Client: The target is a putative cupredoxin-like copper-binding protein from Rhodovulum, possibly just one domain of it, and the starting design is a 94-residue minibinder.

Target sequence: MKSLLVATALALASTTAVADGNASGHSHGQTSIGQPGSAAEADRSVTIRMVETADGMGFEPAALDVKQGETIRFEVENTGHMDHEIVLGTVEGNRAHMQKMAEMGPMRHHDPNALQLAPGKAGELVWTFSEPGSVQFACLIMGHMEAGMHGTITVN

Starting design: EEELLDGIDEDDKRIFRLFLRQYKRLLRALKEYAEENGDEGDRKELFDYFRYRLTNYFLSQLRKVFPDDDEKYEKIKRIFKRIMREEEEEEERR

What is the site like?

Consultant: It combines a stretch of strand and loop at the target's Glu52 to Met57, loop residues His81 to Asp83, a helix around Met98 to Ala102, and Ile141 to Ala147. It offers methionines, acidic side chains and exposed backbone, which the binder meets with its first two helices. Every structure and effect here is computed, not measured, and the effects rest on how a predictive model rates the interface.

Client: The first round is Q22H, in the binder's first helix. What happens?

Consultant: Q22H is predicted to strengthen binding. Gln22 hydrogen bonds to the target's Thr53 backbone and rests against Met57 and Met82. His22 lacks that bond in this model, but keeps both methionines and adds Glu52 and Gly56, while the binder's Arg53 picks up the target's Pro106. A flat ring probably fills this partly polar patch more fully. His22 joins the best design so far, on which each new change is made.

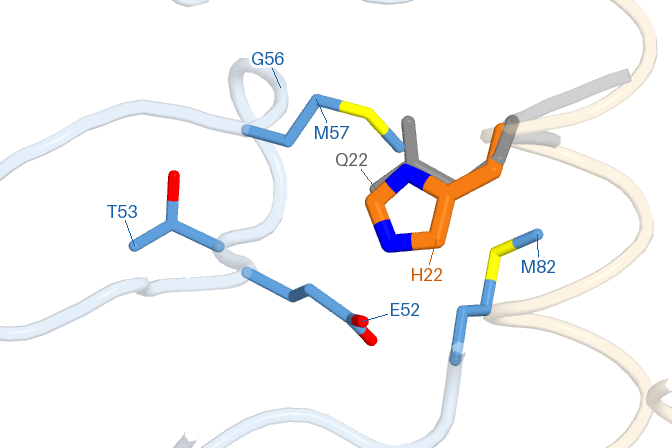
Q22H beside the target's Glu52, Thr53, Gly56, Met57 and Met82, with the old side chain gray, the new one orange and target residues blue. Here and below, any dashes link polar atoms that lie close in one sampled model; the description keeps to bonds found in a majority of the models.

Client: What about R25I, along the same helix?

Consultant: Predicted affinity is essentially unchanged. Arg25 hydrogen bonds to the backbone of the target's Asp55 and Ala147 and lies against Gly56 and Ala147, whereas Ile25 only packs against Ala147. The binder's His22 and Arg53 gain backbone bonds to the target's Thr53 and Ala102, respectively, which may compensate. Arg25 stays.

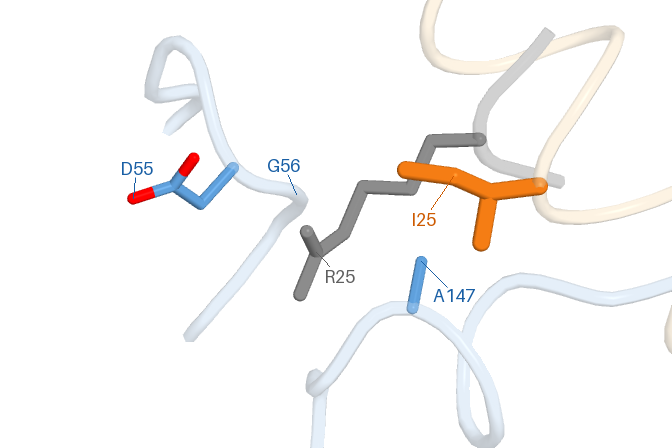
R25I with the target's Asp55, Gly56 and Ala147.

Client: And Y49A, in the second helix?

Consultant: Y49A is predicted to bind about as well. Tyr49 only grazes the target's Ala102, Met104 and Gly105, and alanine still brushes Ala102. Losing a whole ring at so little cost suggests that it contributes little. The change is not kept.

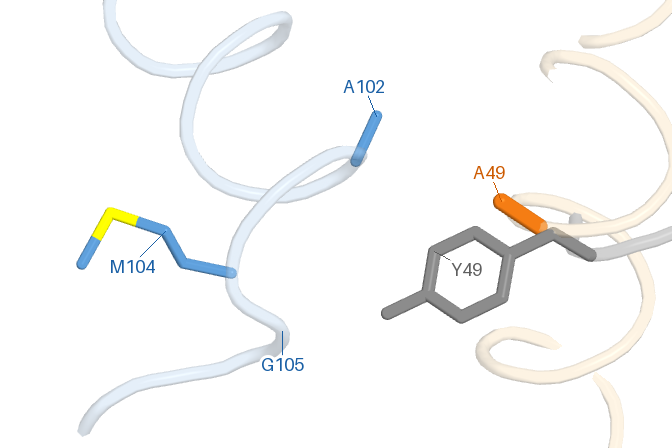
Y49A near the target's Ala102, Met104 and Gly105.

Client: How does Y57M fare in that helix?

Consultant: It is predicted to weaken binding. Tyr57 packs against the target's Met82, Ile141 and His144, and hydrogen bonds to His144 and the Asp83 backbone. Met57 on the binder reaches only the target's Ile141 and Met142, and contacts shift along the first helix too. The site seems to suit a ring with a polar tip, and methionine supplies neither. Tyr57 remains.

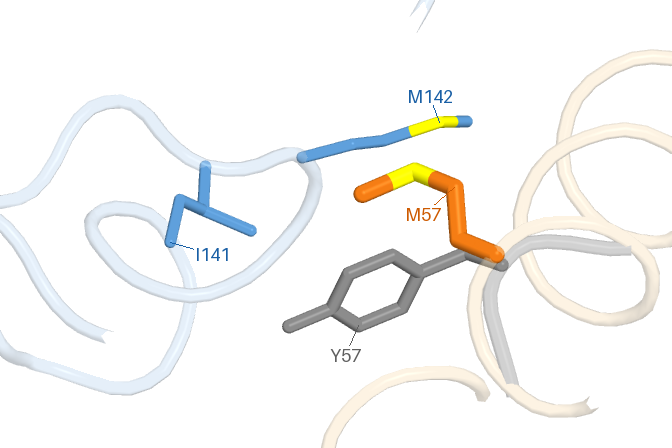
Y57M with the target's Ile141 and Met142, the old binder superimposed on the new pose.

Client: Back at position 25, what does R25F do?

Consultant: Predicted affinity is far lower. Arginine's backbone bonds to the target's Asp55 and Ala147 cannot be made by phenylalanine, and the variant has no reliable pose from which to read contacts. Since isoleucine also lacks those bonds and is tolerated, the rigid, bulky ring is the likelier problem. We keep Arg25.

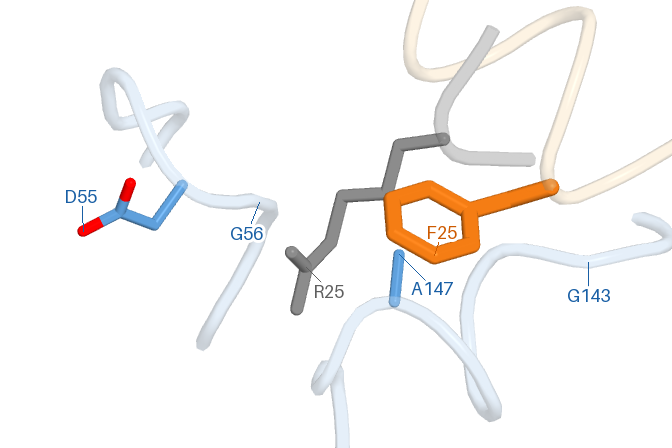
R25F among the target's Asp55, Gly56, Gly143 and Ala147.

Client: What comes of L54F, in the second helix?

Consultant: This variant is predicted to bind worse. Leu54 makes only glancing contact with the target's Met142, and with phenylalanine the model cannot place the binder confidently. That faint contact doesn't explain the loss, though a larger side chain might crowd its surroundings. Leu54 is retained.

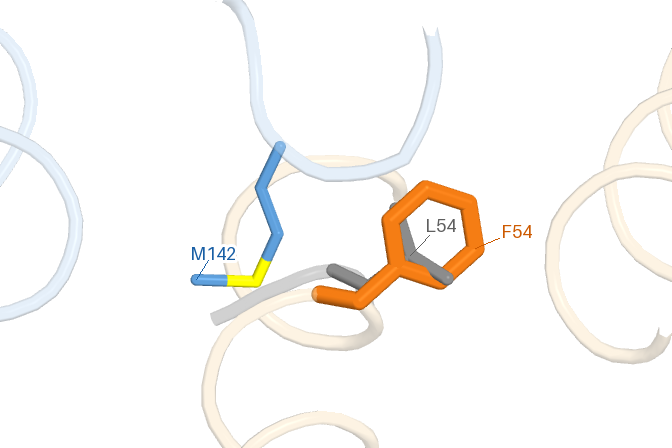
L54F beside the target's Met142.

Client: And the same substitution in the first helix, L26F?

Consultant: L26F is predicted to weaken binding sharply. Leu26 sits against the target's Gly143 and His144, and no trustworthy pose emerges for Phe26. Packing against glycine means lying close to the target's backbone, so there is probably little room for a ring. Leucine stays.

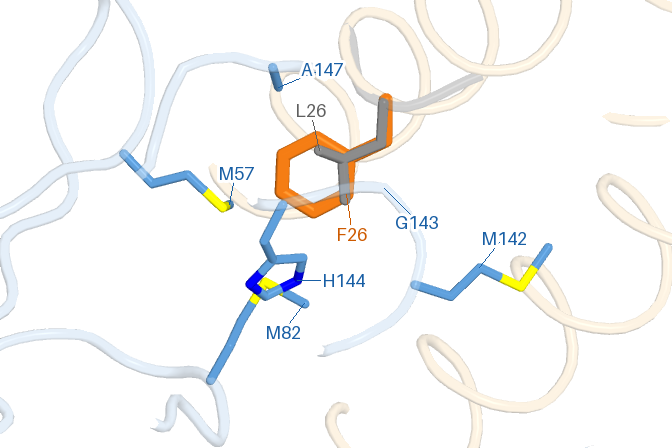
L26F superimposed on the earlier design's pose, with the target's Met57, Met82, Gly143 and His144.

Client: What about F58L, in the second helix?

Consultant: Predicted affinity is lower with leucine. Phe58 rests on the target's Met82, while the variant's placement is uncertain. Aromatic faces pair well with methionine's polarizable sulfur, and the smaller leucine may not reproduce that fit. The change is dropped.

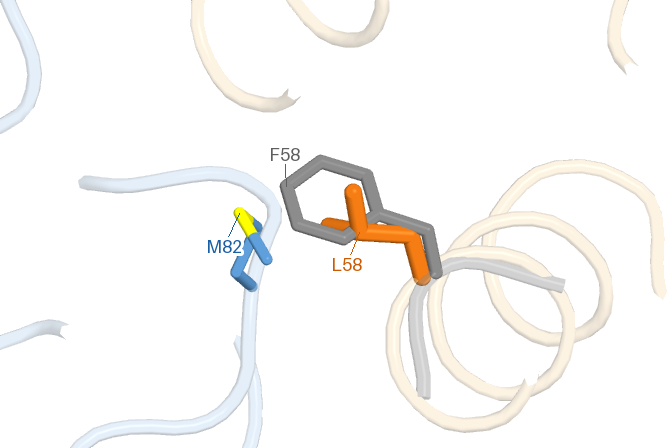
F58L superimposed on the earlier design's pose, next to the target's Met82.

Client: How does I15F turn out, in the first helix?

Consultant: It is predicted to bind much worse. Ile15 packs against the target's His81, and the phenylalanine variant yields no dependable pose. A ring can stack on histidine in principle, but here it may be too large for the space. The contacts don't settle the cause, and Ile15 stays.

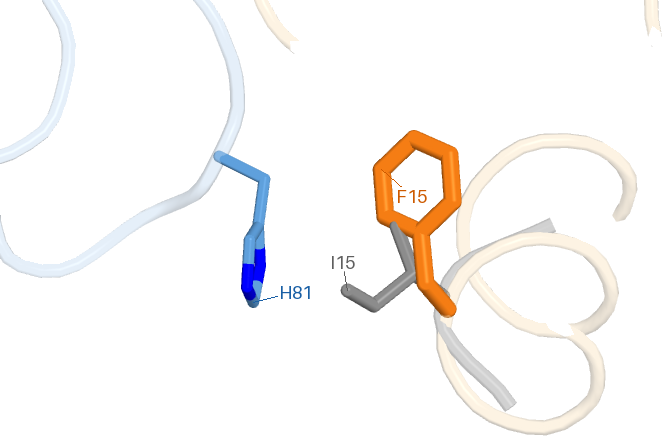
I15F beside the target's His81.

Client: What does F58W give?

Consultant: F58W is predicted to weaken binding. Phe58's contact with the target's Met82 again gives way to an uncertain pose. With both a smaller aliphatic group and a larger aromatic one faring worse, I infer that phenylalanine's size and shape matter, beyond simply being hydrophobic. It remains in place.

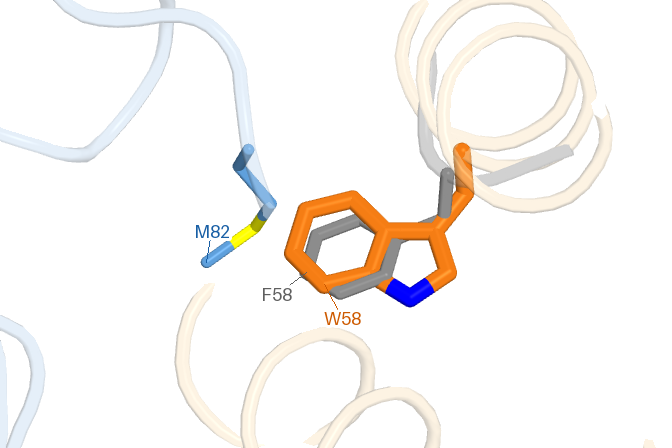
F58W with the target's Met82.

Client: And Y33W, further along the first helix?

Consultant: Predicted affinity is higher. Tyr33 hardly reaches the target's Gln99 in the best design so far, whereas Trp33 packs against Met98, Gln99 and Ala102. The binder's Phe50 also gains the target's Met98, and some contacts of the binder's His22 and Arg25 rearrange. The broader indole ring probably spans a gap to the target's helix that tyrosine leaves open. Trp33 is carried forward alongside His22.

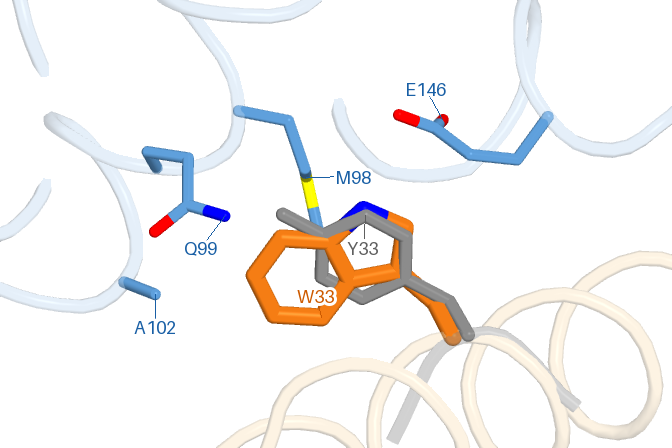
Y33W with the target's Met98, Gln99, Ala102 and Glu146.

Client: What happens with L46Y, in the second helix?

Consultant: L46Y is predicted to bind far worse. Leu46 just brushes the target's Ala102, and the model finds no convincing arrangement for Tyr46. So light a contact can't account for the drop. Tyrosine may crowd the target's helix or disturb the binder's own packing, and leucine is kept.

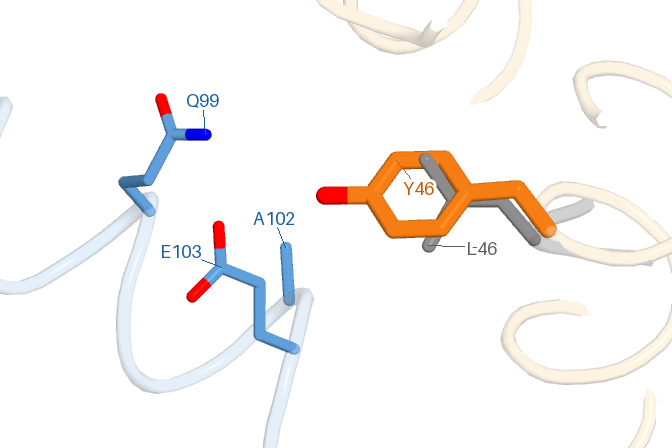
L46Y near the target's Gln99, Ala102 and Glu103.

Client: How about L18H, in the first helix?

Consultant: This change is predicted to strengthen binding. Leu18 only skims the target's Glu52, Thr53 and His81. His18 hydrogen bonds to Glu52 and packs against both Glu52 and His81, so a polar ring seems to suit this acidic neighborhood better than a hydrocarbon does.

Elsewhere, the binder's His22 gains the target's Gly56 and a bond to the Thr53 backbone, and its Trp33 reaches the target's Glu146. The binder's Leu54 and Tyr57 lose packing on the target's Met142 and Met82, respectively. The best design so far now carries L18H/Q22H/Y33W.

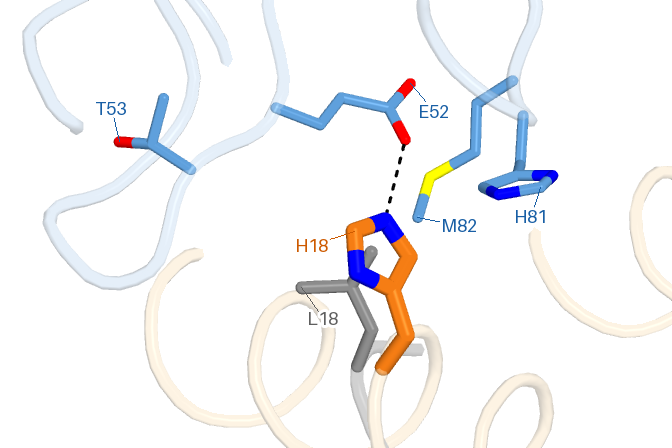
L18H with the target's Glu52, Thr53, His81 and Met82.

Client: What does L54N do on that background?

Consultant: It is predicted to leave binding much the same. Leu54's faint touch on the target's Met142 disappears, and Asn54 makes no consistent target contact. Taken with L54F, this suggests that the position needs no hydrophobic contact with the target but has little room for extra bulk. Leu54 stays.

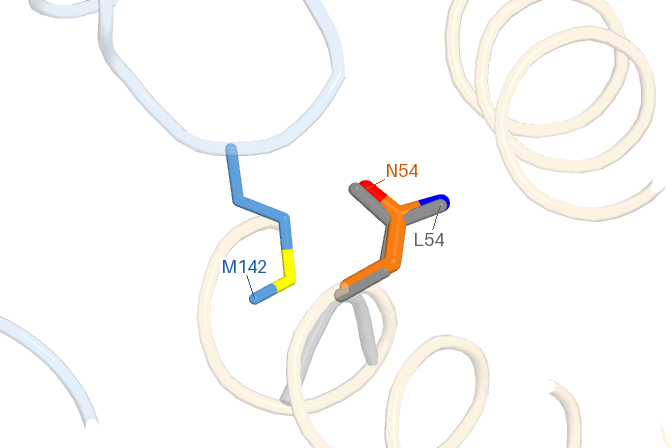
L54N near the target's Met142.

Client: And R25I, now with Trp33 and His18 present?

Consultant: Once more, predicted affinity is about level. Arg25 here bonds to the backbone of the target's Ala54 and Asp55 and packs against Asp55 and Gly56, while Ile25 keeps only Gly56. The binder's His22 gains a bond to that glycine's backbone, and its Tyr57 loses packing on the target's His144. Arginine's bonds look dispensable on both backgrounds, but with nothing gained the change is not adopted.

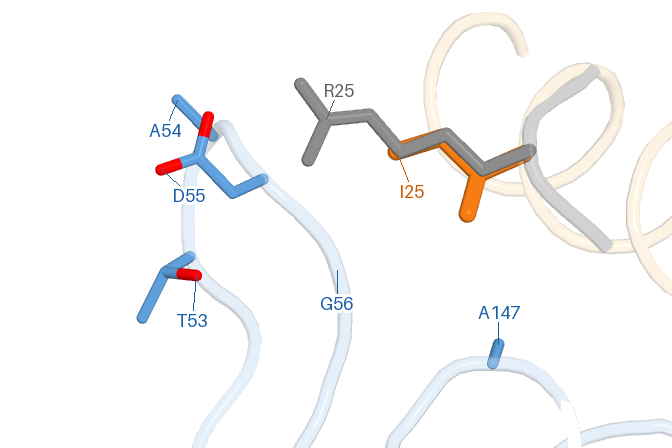
R25I with the target's Thr53, Ala54, Asp55, Gly56 and Ala147.

Client: What about G38A, in a binder loop?

Consultant: The variant is predicted to bind much as before. Neither glycine nor alanine makes lasting contact with the target, and the loop apparently accommodates the added methyl group. Gly38 remains.

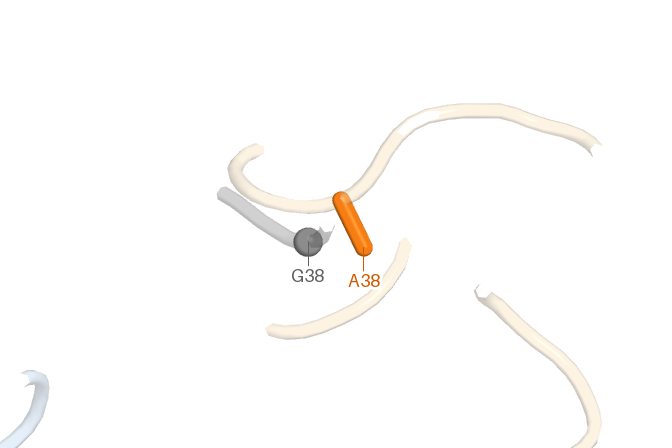
G38A, with no target residue close enough to be drawn.

Client: How does R53Q fare, in the second helix?

Consultant: There is no real shift in predicted affinity. Arg53 and Gln53 both pack against the target's Pro106 and Met142, and in the variant the binder's Tyr49 adds a bond to the target's Gly105 backbone. The side chain's stem probably matters more here than its charge. Arg53 is kept.

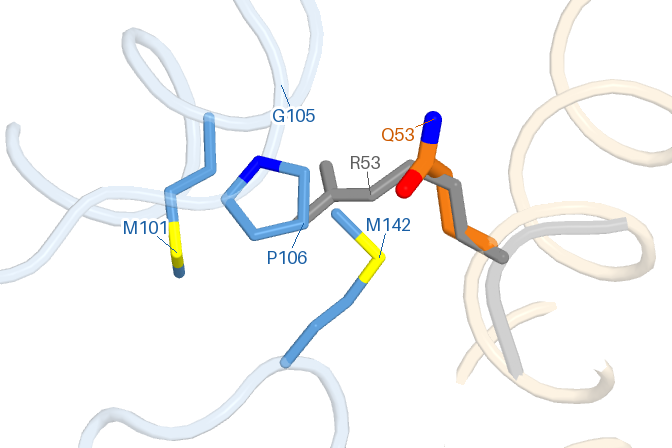
R53Q among the target's Met101, Gly105, Pro106 and Met142.

Client: Which design comes out best overall?

Consultant: The one with L18H/Q22H/Y33W. It is predicted to bind far better than the starting design, and its interface is modelled with confidence.

Final design: EEELLDGIDEDDKRIFRHFLRHYKRLLRALKEWAEENGDEGDRKELFDYFRYRLTNYFLSQLRKVFPDDDEKYEKIKRIFKRIMREEEEEEERR

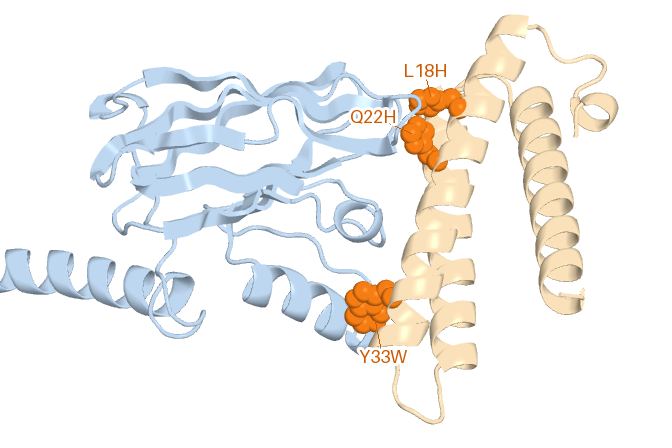
The whole final complex, with the target pale blue, the binder pale orange and the side chains that differ from the start as orange spheres.

Client: So what does this target want from a binder?

Consultant: The predictions favor polar rings at binder positions 18 and 22, where histidines meet the target's Glu52 and its surroundings, and a broad aromatic at 33, against the target's Met98 to Ala102. They favor leucine at 26 against Gly143 and His144, phenylalanine at 58 against Met82, and tyrosine at 57, where it combines packing with a bond to the Asp83 backbone.

The modelled interface also relies on the binder's Phe19, Ala29, Leu30 and Phe50 for packing, and on its Gln61 and Lys64 for hydrogen bonds and a salt bridge to the target's Asp83, though no round tests these. There is more freedom elsewhere, with isoleucine tolerated at 25, alanine at 38 and 49, glutamine at 53 and asparagine at 54.

The predictions argue against methionine at 57, leucine or tryptophan at 58, and the large rings tried at 15, 25, 26, 46 and 54. Most of those variants lack a reliable pose, so crowding is only an inference. Added bulk seems to pay where there is a gap to fill, and a light contact alone is no evidence of one.